Mutating a minibinder against a bacterial M23 metallopeptidase

The target was a bacterial metallopeptidase of the M23 family, possibly one domain of a larger protein. Its site consisted mostly of loops, bordered by strands and a helix.

Target sequence: MLTMGQYGALLARLNGVTGRGDTEITLLPGMAFLAREKWWVRGEERRRPHEGVDLVCWTDDSGQRHFFGAGIRVPCLISGEIVAICTDFLGKSVFVRGADTSRDGLVAVHAHIMPQVRLGDQVVLGEEVGSIAEAHGPVPAHLHLSLLRCNPAWPWAAMDWQFLNGCDLQLFLNPFA

The starting design was a helical minibinder of 72 residues: MSKATKILLSDIDFALDHGASPKQIYEMTLKFIKKNGADKDEVFKNVIEHLEGMSGYISEEFLEEVKEYMSQ

Predicted complex (target, then binder):
Amino acid sequence: MLTMGQYGALLARLNGVTGRGDTEITLLPGMAFLAREKWWVRGEERRRPHEGVDLVCWTDDSGQRHFFGAGIRVPCLISGEIVAICTDFLGKSVFVRGADTSRDGLVAVHAHIMPQVRLGDQVVLGEEVGSIAEAHGPVPAHLHLSLLRCNPAWPWAAMDWQFLNGCDLQLFLNPFA
Amino acid sequence: MSKATKILLSDIDFALDHGASPKQIYEMTLKFIKKNGADKDEVFKNVIEHLEGMSGYISEEFLEEVKEYMSQ
């Protein structure tokens, strides 16, 4: 699994942000895996722990912040196959299933994007899967990443967030090492 | 209330946890009504009552915006 710093480097490279040093992603309370706070609104909590990670900005080596605005290109979190693309709450979600060496296969969900890939495509870690969708409503534009254990028998052709809502939280993993 | 409606409310909670807007909650509810051939007034009532019980999870302003959508 990638660290956030490694993913930040992929983001910077994919989006043409050049510099001498490392890109840094910092999570505020509410953005992290299992967080209860809603980071986009003061005084509100999630009913259930956050099943993924929200990325809002990164910082380059000069200390300048770069925000996940509409059109920011999204690198794939794991290598694998595009097994599902569905509507989510803010855009669309792209599901990449990694190599299944056992019953413990993994799927990465890249949410709130405009897809640049099609079902059945093979993708390599860091390859563009889409771009950040334009924000609607109370939450700013951002990238949501979930990583979870999957079953080959899952209904990939009809996969949606309703299915994910029904999944046990224990199937979800922190996307970053 | 029906099993299907309970699932809708769970899906609404999940959507709220991910930043869904009042309009999106309304649209989810309409899609549910169409898909299930459900009574609009009954489902709207169930959704509004559910949201009224969500102090600390949504603002009063958010709730009023949903009510406004559902009254039109």

All structures and binding effects described here were computed rather than measured.

Initially, the binder's first helix lay against target residues R47, F89, W161, Q162 and N165. Its second helix reached target F89, and a later loop ran alongside target E44 to R47. In each round, a script mutated the best design so far.

When D13H, A20L and Q24M were introduced in round 1, predicted binding was greatly weakened. Binder D13 had formed a salt bridge with target R47, A20 had grazed target P138, and Q24 had hydrogen-bonded to the backbone of target F89. The variant had no reliable placement and was dropped. Losing the negative charge may have hurt, but the mutations could not be judged separately.

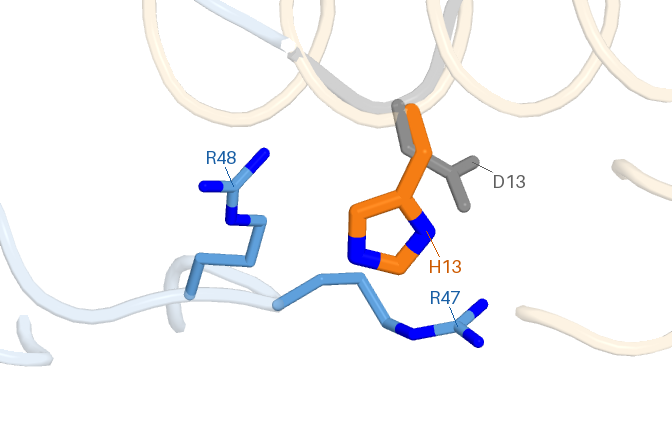
D13H is overlaid on the earlier pose near target R47 and R48, with the old side chain gray, the new one orange and target residues blue. Dashes in these pictures mark polar contacts in a single prediction; the text goes by what most predictions agree on, which may be fewer bonds.

For S10V with Q24K in round 2, the computed guess was much weaker binding. Binder S10, in the first helix, had hydrogen-bonded to target N165 through both backbone and side chain. Valine lacks the necessary hydroxyl, although Q24K could also have been responsible. No trustworthy complex emerged, and the starting design stayed.

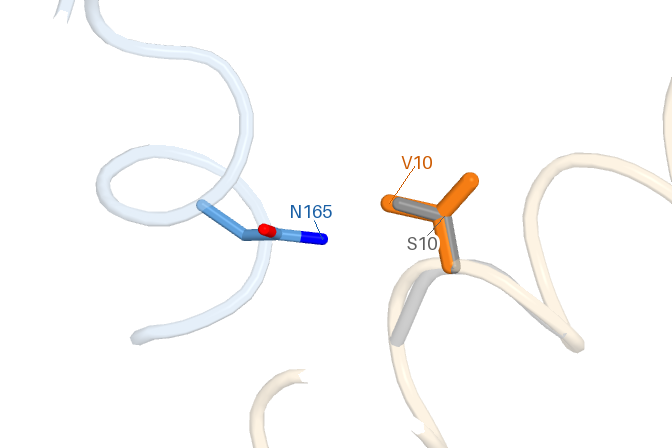
S10V is overlaid on the earlier pose beside target N165.

Round 3 brought Y57H, and the binder's predicted hold became tighter. In the binder's later loop, Y57 had rested against target E45, R46 and R47. Histidine kept the packing on E45 and R47 and the backbone hydrogen bond to target K38, while adding a hydrogen bond to the backbone of E45. The smaller ring, with its polar nitrogens, probably suited this stretch of backbone better. Binder A20 and Q24 also settled against target F89. Y57H was carried forward.

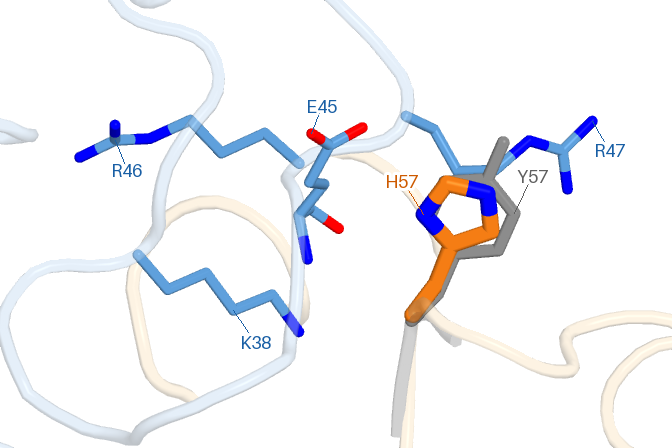
Y57H is shown with target K38, E45, R46 and R47.

The expected effect of D13K in round 4 was much weaker binding. Binder D13 had paired with the positive charge of target R47, so lysine presumably turned attraction into repulsion. The variant could not be placed with confidence and was discarded.

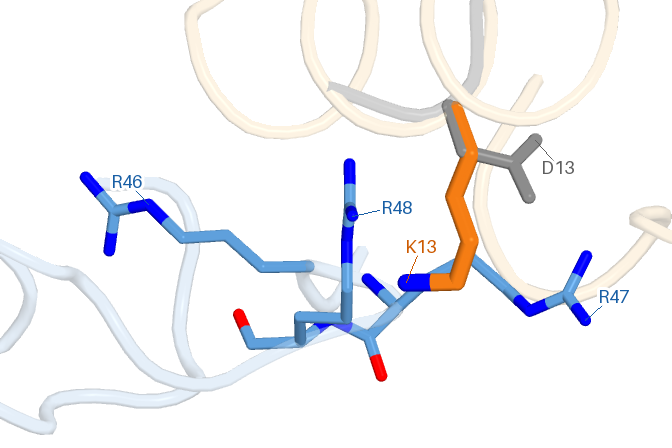
D13K is overlaid on the earlier pose near target R46, R47 and R48.

When L16W, H18I and S59Y were introduced in round 5, modelled binding fell sharply. In the first helix, binder L16 had only brushed target K38 and W40, while H18 had hydrogen-bonded to target E51 and leaned on F89. The backbone of binder loop residue S59 had bonded to target E44. Isoleucine cannot replace histidine's polar contact, and the added rings may have crowded the site, but no dependable structure showed this. None was kept.

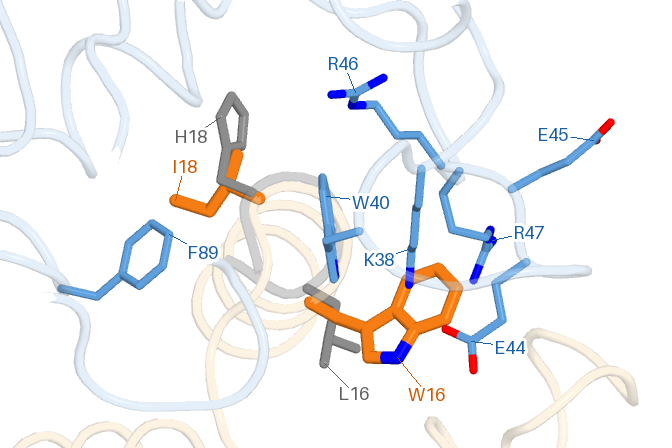
H18I and L16W are overlaid on the earlier pose near target K38, W40, R46 and F89.

For D11E in round 6, the prediction was weaker binding. Binder D11, in the first helix, had hydrogen-bonded to target Q162 and N165. Glutamate, one carbon longer, lost those bonds and brought its negative charge close to target D160. The extra reach apparently spoiled the fit, and D11 stayed.

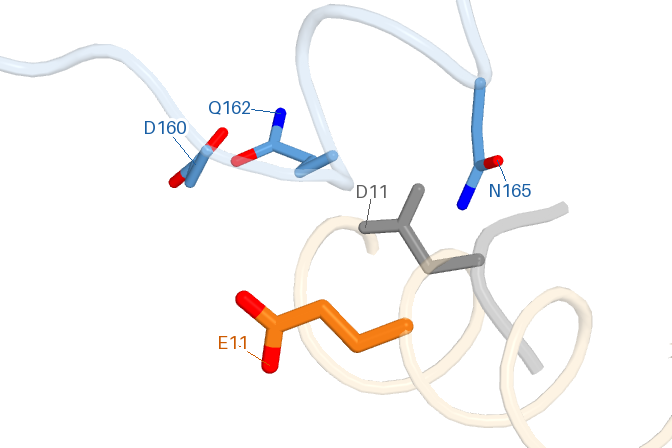
D11E is shown with target D160, Q162 and N165.

Round 7 combined F14Y and D17Q, and the predicted hold became far looser. Binder F14 had packed against target E51, W161 and N165, while D17, a helical turn away, had hydrogen-bonded to the backbone of target R47 and R48. A short carboxylate suits backbone NH groups, so longer, neutral glutamine may have fitted poorly, as might tyrosine's added hydroxyl. The variant's position was uncertain, and both mutations were dropped.

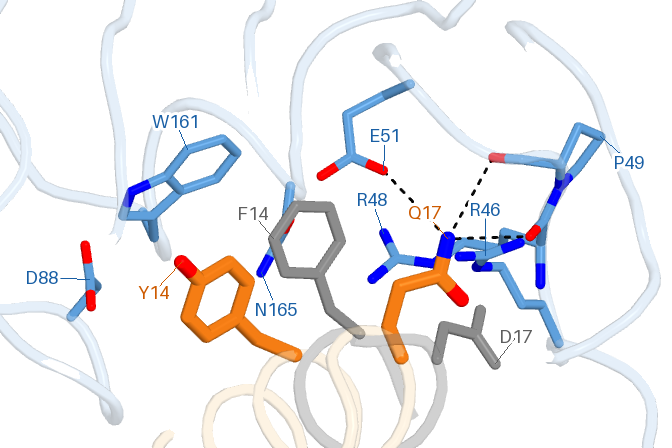
D17Q and F14Y are shown with target R46, R48, E51, W161 and N165.

The expected effect of D11N with F14L in round 8 was stronger binding. Binder N11 preserved the bonds to target Q162 and N165 without carrying a charge near D160. Binder L14 kept target W161 and N165 and exchanged E51 for F89, a more natural partner for a hydrophobic side chain. Binder H18 gained contact with target H144 and W161, though A20 and Q24 stopped packing against F89. Either mutation could have supplied the benefit, and both joined Y57H in the best design so far.

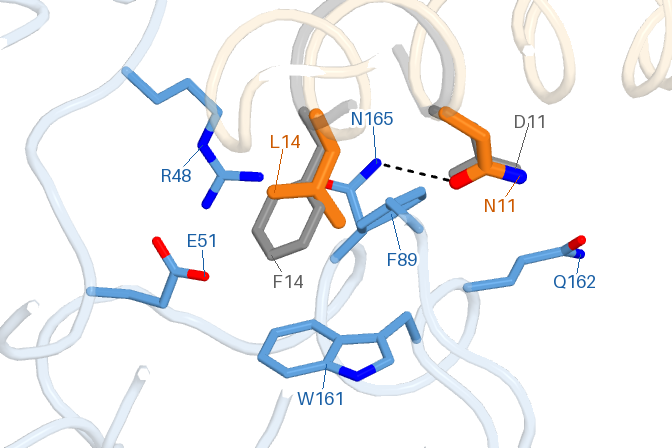
F14L and D11N are shown with target F89, W161, Q162 and N165.

When S10I, A15P and Q24M were introduced in round 9, predicted binding was greatly weakened. Binder S10 and Q24 lost the groups that had bonded to target N165 and F89, respectively. Binder A15 had sat against F89, and proline there may have distorted the first helix. No convincing arrangement was found, and the variant was set aside.

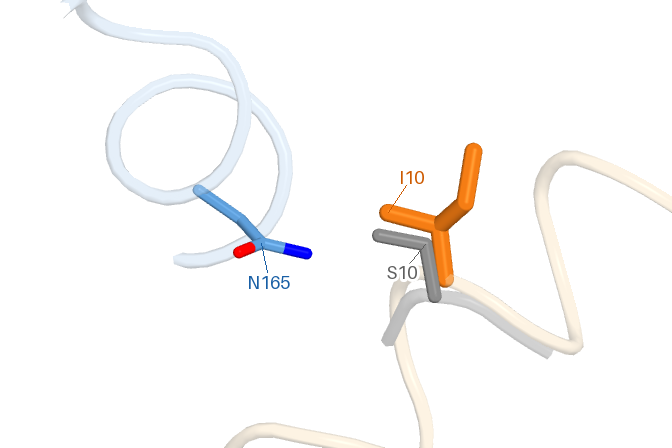
S10I is overlaid on the earlier pose beside target N165.

For Q24K alone in round 10, the computed guess was much weaker binding. The binder's glutamine had hydrogen-bonded to the backbone of target F89, and lysine apparently could not substitute in this design. The complex was poorly defined, and Q24 stayed.

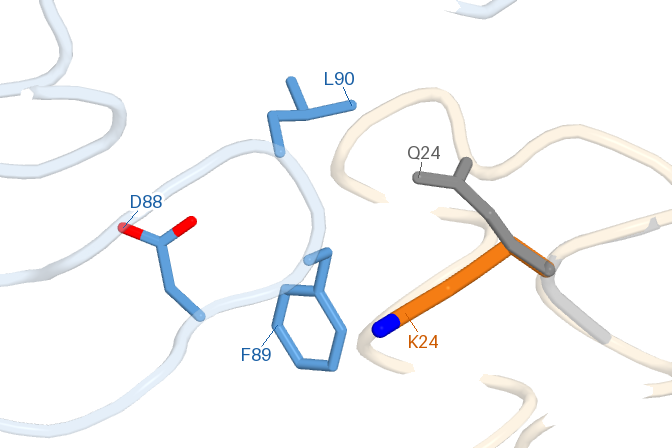
Q24K is overlaid on the earlier pose near target D88, F89 and L90.

Round 11 brought L16K and H18Y, and the modelled hold became far looser. Binder L16 had been peripheral, but H18 had nestled among target F89, H144 and W161 while bonding to E51. Tyrosine may have been too large there, and the new lysine may have been repelled by target K38. Without a reliable structure the cause remained open, and neither was kept.

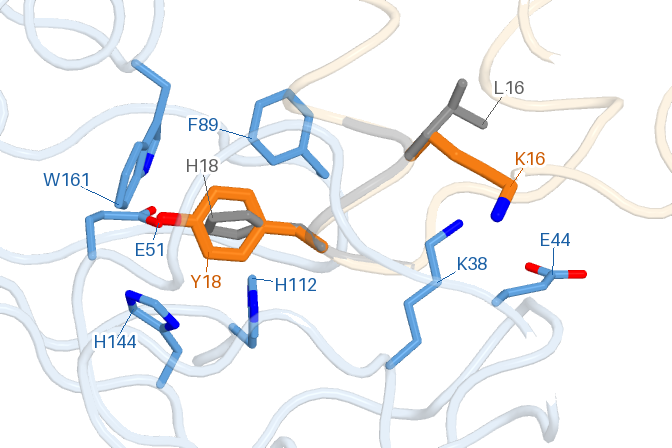
H18Y and L16K are overlaid on the earlier pose near target K38, E51, F89, H144 and W161.

The expected effect of Q24I in round 12 was much weaker binding. Isoleucine's side chain cannot hydrogen-bond to the backbone of target F89, a link this design seemed to need. The variant found no credible placement and was discarded.

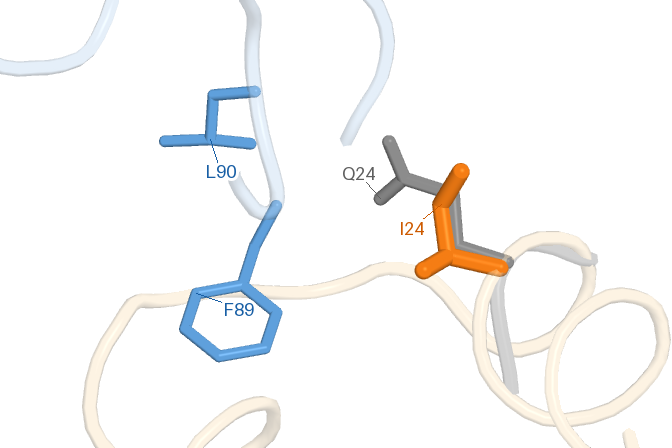
Q24I is overlaid on the earlier pose near target F89 and L90.

When S21P, Q24K and G53Q were introduced in round 13, predicted binding was greatly improved. Binder S21, in the loop before the second helix, had skimmed target G137 and P138, whereas P21 rested against G137. Binder K24 gave up the backbone hydrogen bond and lay against target F89, joined by binder M28. Binder H18 gained packing and a hydrogen bond with target H112. Position 53, in the binder's third helix, made no lasting contact before or after.

Because Q24K alone had fared badly, its effect evidently depended on the accompanying mutations. Proline may have stiffened the loop and repositioned the second helix, and replacing glycine may have steadied the third, but neither was tested alone. All three were carried forward.

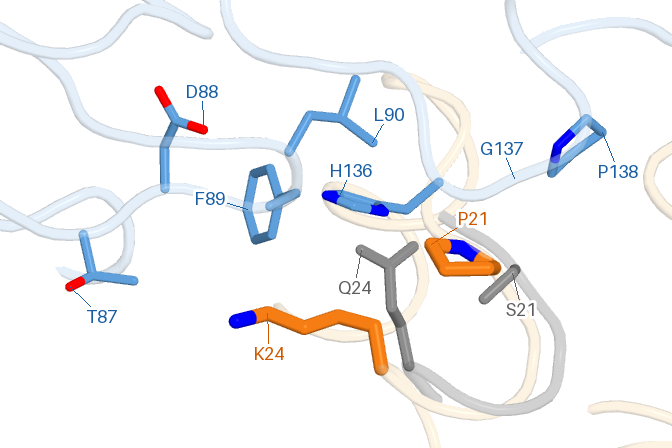
S21P and Q24K are shown with target F89, H136, G137 and P138.

For H18K with G56F in round 14, the prediction was much weaker binding. Flexible lysine probably could not reproduce binder H18's ring packing and its bonds to target E51 and H112. Binder G56 had bonded backbone to backbone with target E45, and phenylalanine may have disturbed that loop. The variant could not be reliably positioned and was dropped.

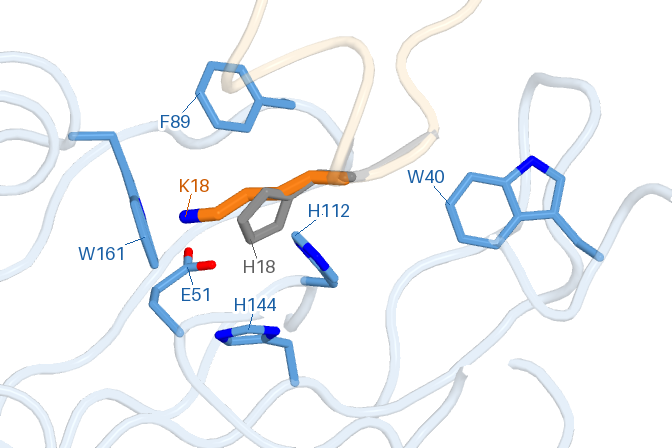
H18K is overlaid on the earlier pose near target E51, F89, H112, H144 and W161.

Round 15 combined L14F, D41E and H57F, and the predicted hold became looser. Binder F14 additionally reached target R48, E51 and L164, and the backbone of binder S10 bonded to R48. However, binder H18 lost target H112, and binder I7 lost target Q162. Binder F57 touched target R46 but forfeited the hydrogen bond to E45, while binder position 41 had no steady contact either way. The extra packing seemingly did not repay the lost contacts, and the variant was not kept.

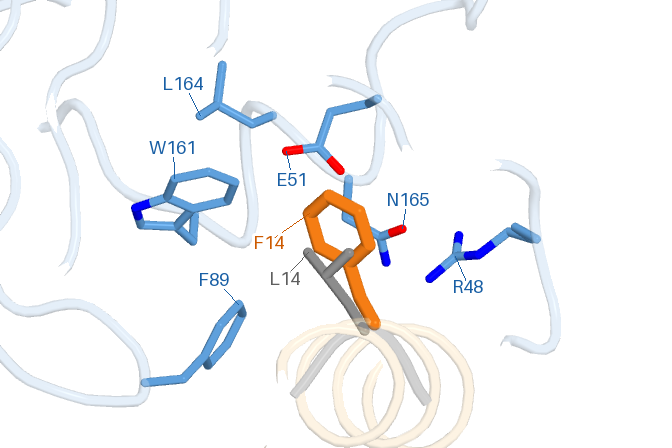
L14F is shown with target R48, E51, F89, W161, L164 and N165.

The best design overall came from round 13. It carried D11N, F14L, S21P, Q24K, G53Q and Y57H, had a confidently modelled interface, and was predicted to bind far better than the start.

Final sequence: MSKATKILLSNIDLALDHGAPPKKIYEMTLKFIKKNGADKDEVFKNVIEHLEQMSGHISEEFLEEVKEYMSQ

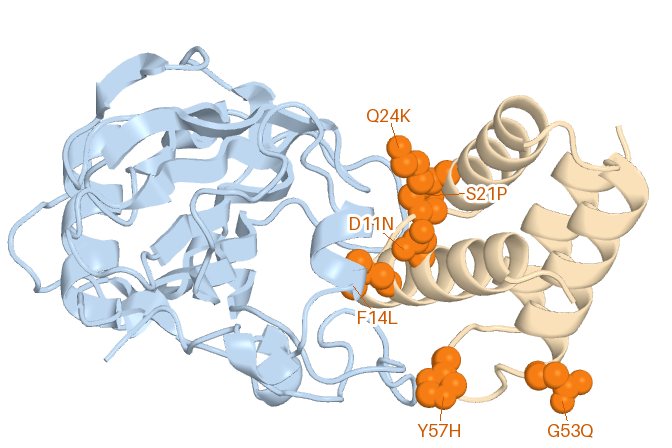
The final complex is shown with the target pale blue, the binder pale orange and the side chains that differ from the start as orange spheres.

The predictions favored a binder whose first helix carried most of the interface: small polar S10 and N11 for the target's Q162 and N165 patch, acidic D13 and D17 for its arginine-rich loop, compact hydrophobic L14 and A15 against F89, and H18 among target E51, H112, H144 and W161. In the binder's later loop, they favored G56 and H57 bonding to the backbone of target E45. Binder position 24 did best as glutamine, unless lysine arrived together with P21 and Q53.

They disfavored a positive charge at binder position 13, a longer acid at 11 and isoleucine at 24. Replacing binder S10, D17 or H18, or putting proline at 15, also looked best avoided, although those mutations were only tried alongside others.